# Mutating a minibinder against a YodL-like protein

The target is a YodL-like protein from Bacillota, possibly one domain of a longer chain.

Target sequence: MNGIQIKNNLILYYGNTAGYIDKGRAIVDPMFQNKELSAYLTENKGLELEWRNGTFSCLAEGKLDTEGNLQVLKRCRIHQLKPNTDIMMRFIGYDELTEQFGEPDPANYRIVYDGEVETNDLEELFAKFNLDDPPGYEGHSLSMSDIVELYDEGGSTFHYVDHRGFKEISFQPPEQELHQGPAMNM

Starting binder, a helical design of 91 residues: MSEELRELIHRAIDRFFDRFDKKEIYDLWRSEVFVDGLKEMRKEILELFQEADEAEDPEEIDEVMDRFLDRIEELLEKVVEKFLEERERRR

This is the structural model for those sequences.
Amino acid sequence: MNGIQIKNNLILYYGNTAGYIDKGRAIVDPMFQNKELSAYLTENKGLELEWRNGTFSCLAEGKLDTEGNLQVLKRCRIHQLKPNTDIMMRFIGYDELTEQFGEPDPANYRIVYDGEVETNDLEELFAKFNLDDPPGYEGHSLSMSDIVELYDEGGSTFHYVDHRGFKEISFQPPEQELHQGPAMNM
Amino acid sequence: MSEELRELIHRAIDRFFDRFDKKEIYDLWRSEVFVDGLKEMRKEILELFQEADEAEDPEEIDEVMDRFLDRIEELLEKVVEKFLEERERRR
Repeated sequence: MNGIQIKNNLILYYGNTAGYIDKGRAIVDPMFQNKELSAYLTENKGLELEWRNGTFSCLAEGKLDTEGNLQVLKRCRIHQLKPNTDIMMRFIGYDELTEQFGEPDPANYRIVYDGEVETNDLEELFAKFNLDDPPGYEGHSLSMSDIVELYDEGGSTFHYVDHRGFKEISFQPPEQELHQGPAMNM
Repeated sequence: MSEELRELIHRAIDRFFDRFDKKEIYDLWRSEVFVDGLKEMRKEILELFQEADEAEDPEEIDEVMDRFLDRIEELLEKVVEKFLEERERRR
């Protein structure tokens, strides 16, 4: 049995979750740095290897989805309606919005936050952006009609703040306004 | 409808909520009473917005805009009042 395995995008080193795979990159805690692991990841698996401090503890504190997969933290953008939009777009649920105005239009929105978050859970983010705004937040408290974008190098998902909960939507802002987040400690 | 009026309306709503601290805002958004109140408020806002949209004379526009902004604040206060009554009941 090999003491080094990749399982559900996790890199297991003799029973320890040492790192994870992100789009062909192996992100691994330097506390596990050695020739065997490096050769396995680069030479055997053909992955780009990045050593990142704190990866082990972050993974140990990470959340698992309903299938037991680790959720890698993403970056977050908050979109809010521009001040010149029709007020009837505000305080409206997704189904009602689409009936009256169509799908949410990126032209009506502006980014009021772009940065790191401590969770990918939308309800926790809602609480965060209402109770303890991170530095650089320039909008009103996160509310119905806002859009939460979670993104990484693989792309974005967009979540409309609905009457209750969230609705994943198709929302295509101009690509150049949506620069990829900074490379993770690269 | 002018972009200036839209901006005034959005600003008035934002200014209304600036009266509350962060925890109070969070509690409002978690309240079904508050959220349901906003839904009822929308019908009345739509009627006011249509009236503002039909005004063409500069003096008429100013009067409609003043009434509209006053009424929006009044409606928001009613919705908040319902929330406060609900919170008092739960204490």

The site on the target includes the stretch from Pro83 to Ile92, which offers backbone hydrogen-bond partners, Arg90, and the nonpolar Ile87, Met88 and Phe91. It continues across Phe126, Asn130 and Leu131 and takes in His163 and Arg164.

All structures and binding effects here are computed, not measured. Each trial mutates the template, the best design so far, and is compared with it.

## Trial 1: R6N, V35I, F49L

In the R6N, V35I, F49L variant, the predicted interaction with the target is strengthened. On helix 1, binder Arg6 rests against target Asn84, whereas the shorter Asn6 lies along target Thr85 and Asp86 and hydrogen-bonds to the Ile87 backbone. On helix 3, binder position 35 moves from target His163 to Met144, and position 49 lets go of target Ile87. An amide suits exposed backbone, but its contribution is not isolated. All three mutations enter the template.

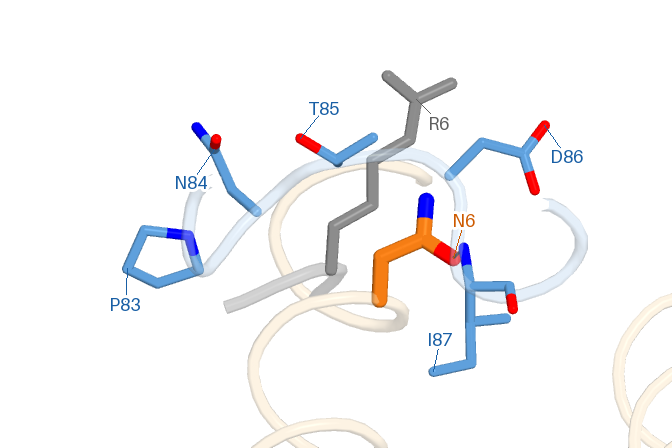
R6N beside target Pro83 to Ile87, with the old side chain gray, the new one orange and target residues blue. In every panel, a dashed line is a polar contact in that particular model; the discussion ignores those that don't recur across predictions.

## Trial 2: R15D

If the binder takes on R15D, its engagement with the target is predicted to improve. Neither side chain at this helix 1 position keeps in touch with the target, so contacts do not explain the gain. The charge reversal may act at longer range. R15D is kept.

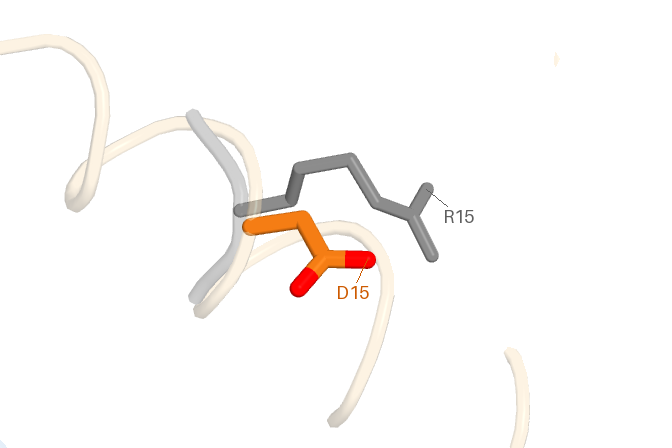
R15D, with no target residue near enough to draw.

## Trial 3: H10T, W29L, D66K

Given H10T, W29L and D66K, the variant is expected to fall short of the template in binding. On helix 1, binder His10 hydrogen-bonds to target Thr85 and Arg90, while threonine only grazes target Ile87 and Arg90. On helix 2, replacing binder Trp29 with leucine retains target Phe126 and Ser143 but gives up Phe91 and Met144. The salt bridge from binder Asp14 to target Arg90 also goes. Position 66, on helix 4, is outside the interface, so the smaller side chains at 10 and 29 are the likelier causes.

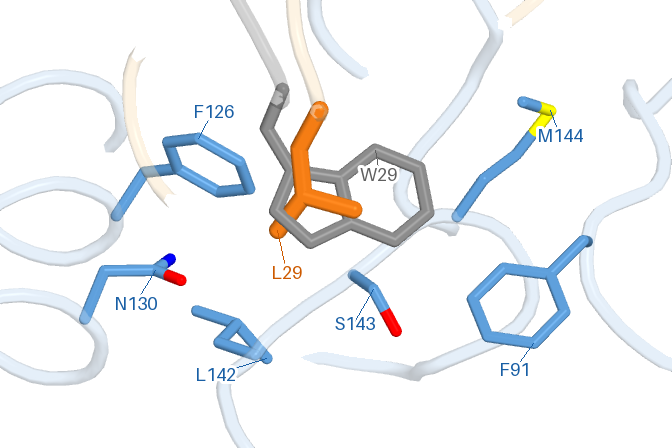
W29L among target Phe91, Phe126, Ser143 and Met144.

## Trial 4: H10T, F17L

With H10T and F17L, the modelled interaction is greatly weakened. No reliable arrangement of the complex emerges, so new contacts cannot be read. Binder Phe17, on helix 1, only brushes target Phe91 in the template. Losing the hydrogen bonds of binder His10 is a plausible cause, shared with trial 3.

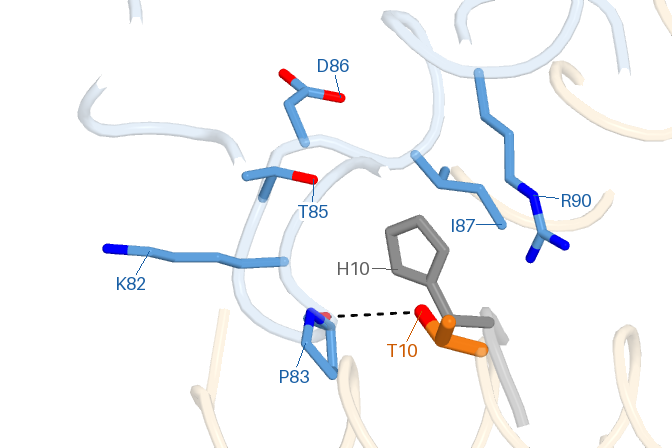
H10T near target Pro83, Thr85, Ile87 and Arg90.

## Trial 5: F20I, K23E

Taking on F20I and K23E is predicted to impair engagement severely. Binder loop position 20 stays off the target, and position 23 on helix 2 skims target Leu131 with either charge. Yet the binder shifts, and its Asn6 trades the backbone of target Ile87 for that of Pro83. The local contacts do not account for this movement.

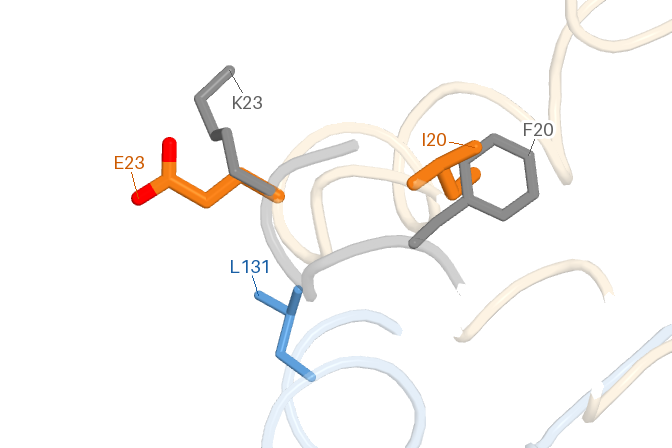
K23E and F20I with target Leu131, the old binder overlaid on the new pose.

## Trial 6: N6R, K23Y, E32D

Given N6R, K23Y and E32D, expected binding falls far below the template's, and the binder cannot be placed with confidence. In the template, binder Asn6 bonds to the backbone of target Ile87, Lys23 grazes target Leu131, and Glu32 on helix 3 pairs with target Arg164. Any of the three changes could contribute.

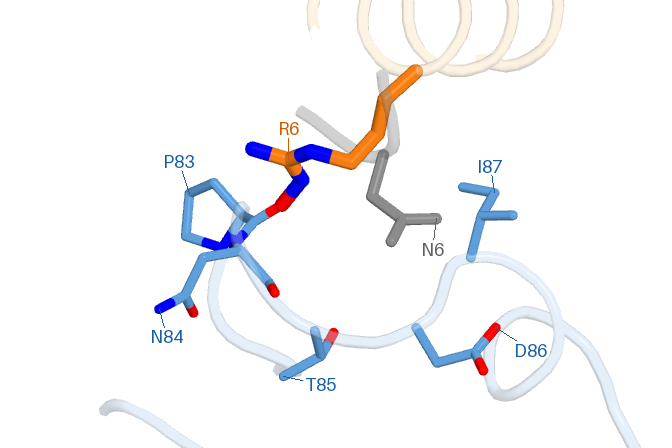
N6R beside target Pro83 to Ile87.

## Trial 7: E44V, E74K

In the E44V, E74K variant, the computed interaction is stronger. These positions, on helices 3 and 4, make no lasting target contact before or after. Elsewhere, binder Trp29 gains a hydrogen bond to target Asn130 and binder Arg30 settles against target Phe126, while packing on target Met144 is lost. The benefit seems indirect, perhaps through charge or helix positioning. Both mutations are kept.

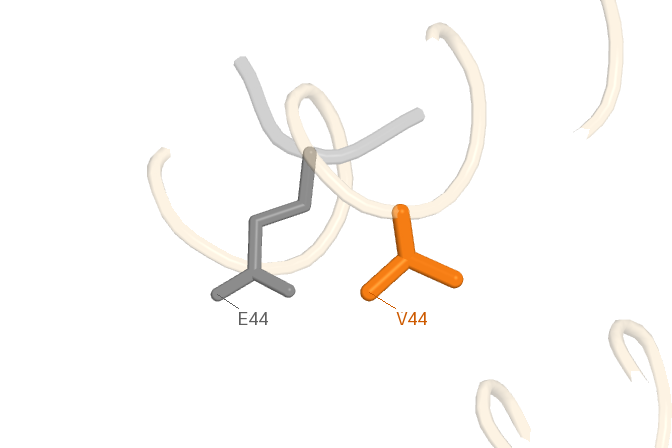
E44V, with no target residue within drawing range.

## Trial 8: N6R, K22L, Y26Q

If the binder takes on N6R, K22L and Y26Q, its predicted engagement drops sharply. Binder Arg6 bonds to the backbone of target Asn84, abandoning Thr85 to Ile87. On helix 2, K22L removes a salt bridge to target Asp133. Binder Tyr26 spreads over target Phe126, Ala127, Asn130 and Leu131, whereas glutamine scarcely reaches Leu131. A flexible amide probably replaces a broad ring poorly, though all three losses may matter.

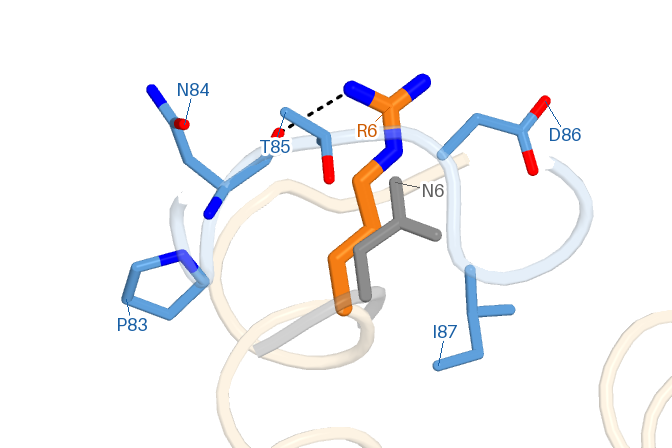
N6R with target Asn84, Thr85, Asp86 and Ile87.

## Trial 9: I25L, E32D, L75A

Given I25L, E32D and L75A, the variant is expected to roughly equal the template in binding. Binder Asp32 forms a salt bridge with target Arg164, which Glu32 now only brushes. Binder Leu25 on helix 2 grazes target Ser141, and position 75 on helix 4 stays clear. Binder Trp29 loses its bond to target Asn130, possibly offsetting the gain. The template stays.

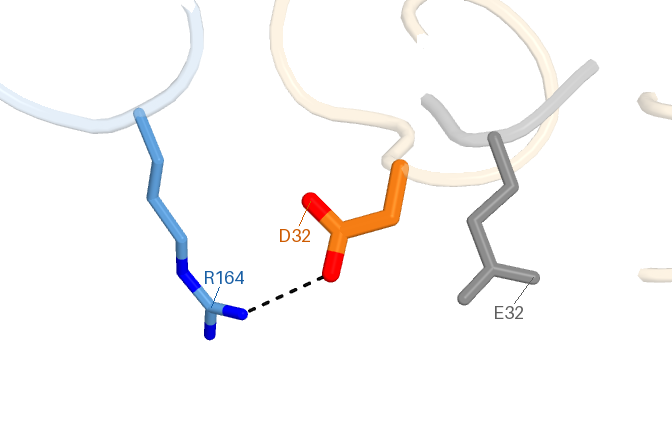
E32D facing target Arg164.

## Trial 10: E3Y, E7M, W29M

In the E3Y, E7M, W29M variant, the predicted interaction is much weaker, with no dependable pose. In the template, binder Glu3 and Glu7 on helix 1 lie by target Asn84 and Pro83, and binder Trp29 hydrogen-bonds to target Asn130. Methionine lacks the indole's NH donor and flat face, which may explain part of the loss.

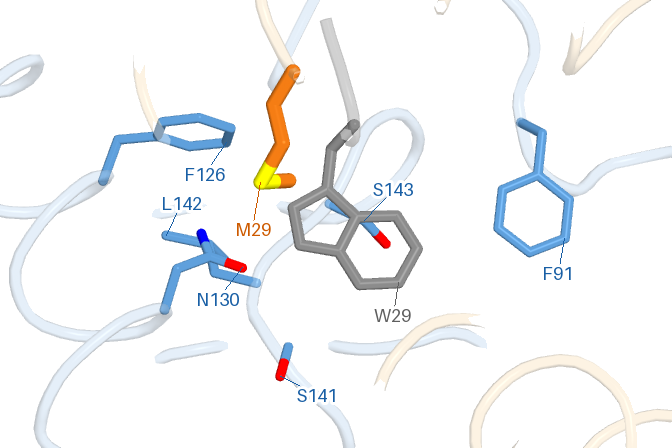
W29M among target Phe91, Phe126, Asn130 and Ser141.

## Trial 11: E3M, R30M

Adopting E3M and R30M is expected to impair engagement greatly. On helix 2, binder Arg30 pairs with target Glu123, leans on Phe126 and bonds to the Gly165 backbone. Neutral methionine cannot make that salt bridge and meets target Arg164 instead. Binder Met3 packs against target Pro83 and Asn84, the pose moves, and binder Asn6 loses its bond to target Ile87. Either mutation could drive the shift.

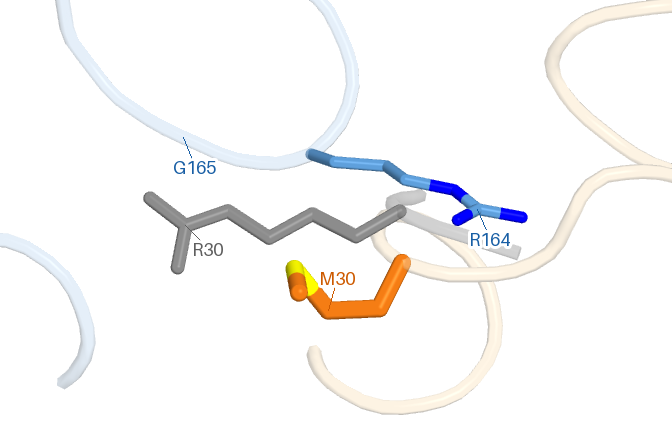
R30M near target Arg164 and Gly165, the old binder overlaid on the new pose.

## Trial 12: N6K, E7D, R42N

Given N6K, E7D and R42N, the variant is expected to bind far less well than the template, and its placement is uncertain. The mutations remove the amide of binder Asn6, shorten the side chain resting on target Pro83, and replace binder Arg42, which reaches from helix 3 to the backbone of target Met88. Lost backbone hydrogen bonds are a reasonable but unproven explanation.

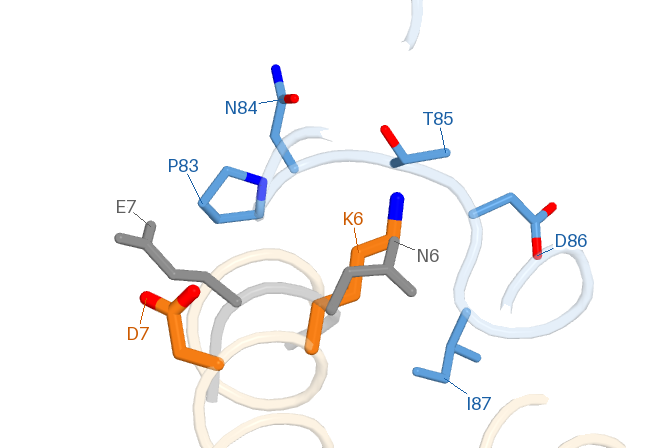
N6K and E7D beside target Pro83 to Ile87.

## Trial 13: F20I, E32D, V79A

With F20I, E32D and V79A, the modelled interaction is strengthened. Binder Asp32 again pairs with target Arg164, while positions 20 and 79 (helix 4) stay off the target. Around target Phe91, binder Phe17 and Met41 take over from Phe34 and Leu38. The salt bridge came with no net gain in trial 9, and F20I accompanied a large loss in trial 5, so context appears to matter. All three mutations are kept.

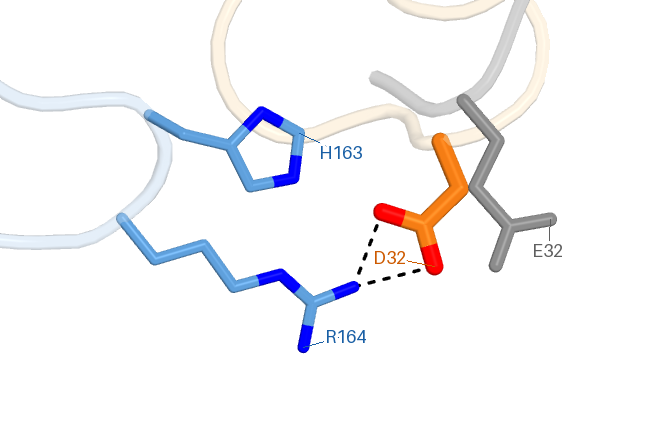
E32D with target His163 and Arg164.

## Trial 14: F17L, W29L, D70P

If the binder takes on F17L, W29L and D70P, its predicted engagement is impaired. Binder Leu17 still meets target Phe91. Binder Leu29 retains only target Ser143, losing Phe91, Phe126 and the bond to Asn130. This again suggests that leucine is too small, although proline may also disturb helix 4 away from the interface.

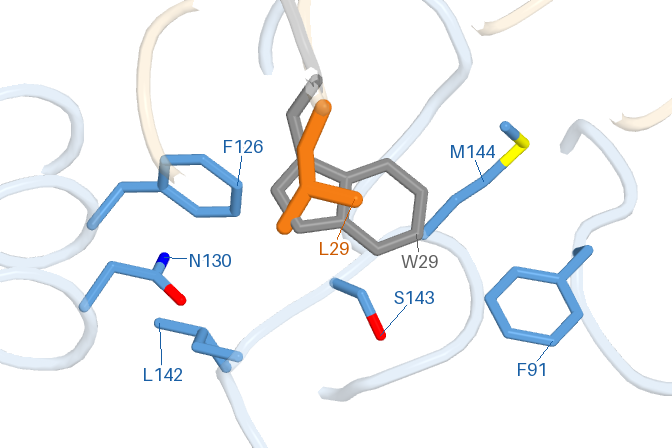
W29L among target Phe91, Phe126, Asn130 and Ser143.

## Trial 15: L46A

Given L46A, the variant is expected to bind about as well as the template. On helix 3, alanine touches target Met88 as leucine does, so the extra bulk seems dispensable. The template stays.

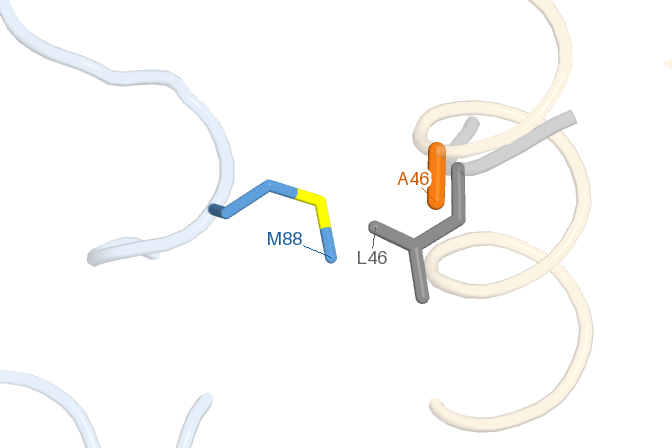
L46A against target Met88.

## Trial 16: K23E, I25L, E40K

In the K23E, I25L, E40K variant, the predicted interaction is essentially preserved. Binder Glu23 sits more firmly on target Leu131, Leu25 skims target Ser141, and position 40 on helix 3 stays clear. Binder Glu3 loses its packing on target Asn84. K23E is tolerated here, so its charge alone is unlikely to explain trial 5. None of these mutations is kept.

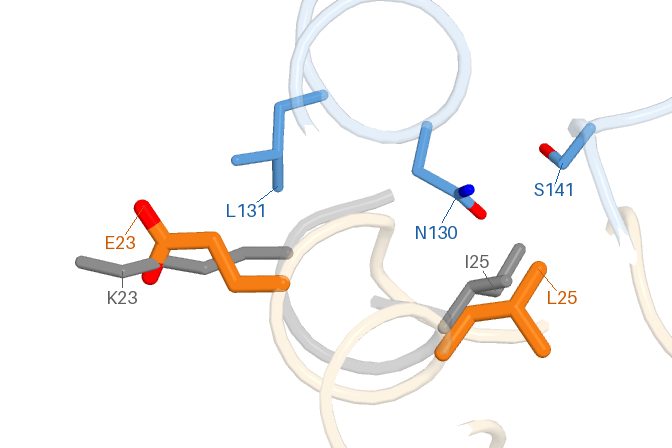
K23E and I25L near target Asn130, Leu131 and Ser141.

## The resulting design

The best design comes from trial 13 and carries R6N, R15D, F20I, E32D, V35I, E44V, F49L, E74K and V79A. Its predicted binding is far better than the starting design's, and its interface is modelled with confidence.

Final sequence: MSEELNELIHRAIDDFFDRIDKKEIYDLWRSDVFIDGLKEMRKVILELLQEADEAEDPEEIDEVMDRFLDRIEKLLEKAVEKFLEERERRR

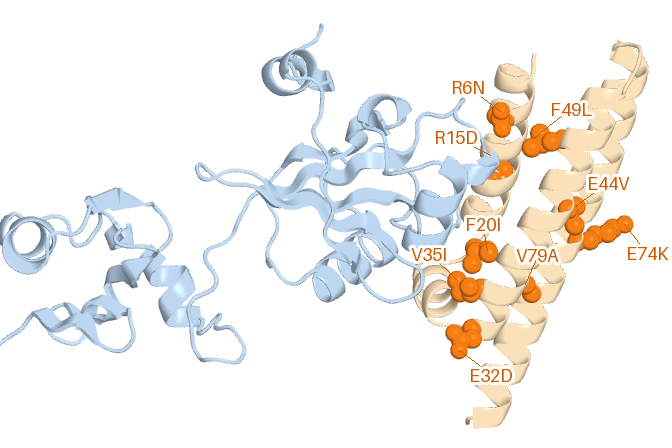
The final complex, with the target pale blue, the binder pale orange and side chains that differ from the start as orange spheres.

## What this target wants from a binder

Most mutations come in groups, so these preferences are inferences. On binder helix 1, the predictions favor Asn6 and His10 for hydrogen bonds to the target backbone, and Asp14 opposite target Arg90. Nonpolar binder Ile9, Ile13 and Phe17 cover target Ile87 and Phe91.

On helix 2, they favor large aromatics, binder Tyr26 and Trp29, over the target surface around Phe126 and Asn130. Positive charges flank them, with binder Lys22 meeting target Asp133 and binder Arg30 meeting target Glu123.

On helix 3, the favored design has an acid at position 32 for target Arg164, a long donor, Arg42, for the backbone of target Met88 and Arg90, and nonpolar side chains at 41, 45 and 46. Alanine suffices at 46. Positions outside the interface also deserve trials, as R15D shows.

The predictions disfavor combinations that put a long basic side chain at binder position 6, shrink His10, remove the rings at 26 or 29, or strip the charge from 22, 30 or 42.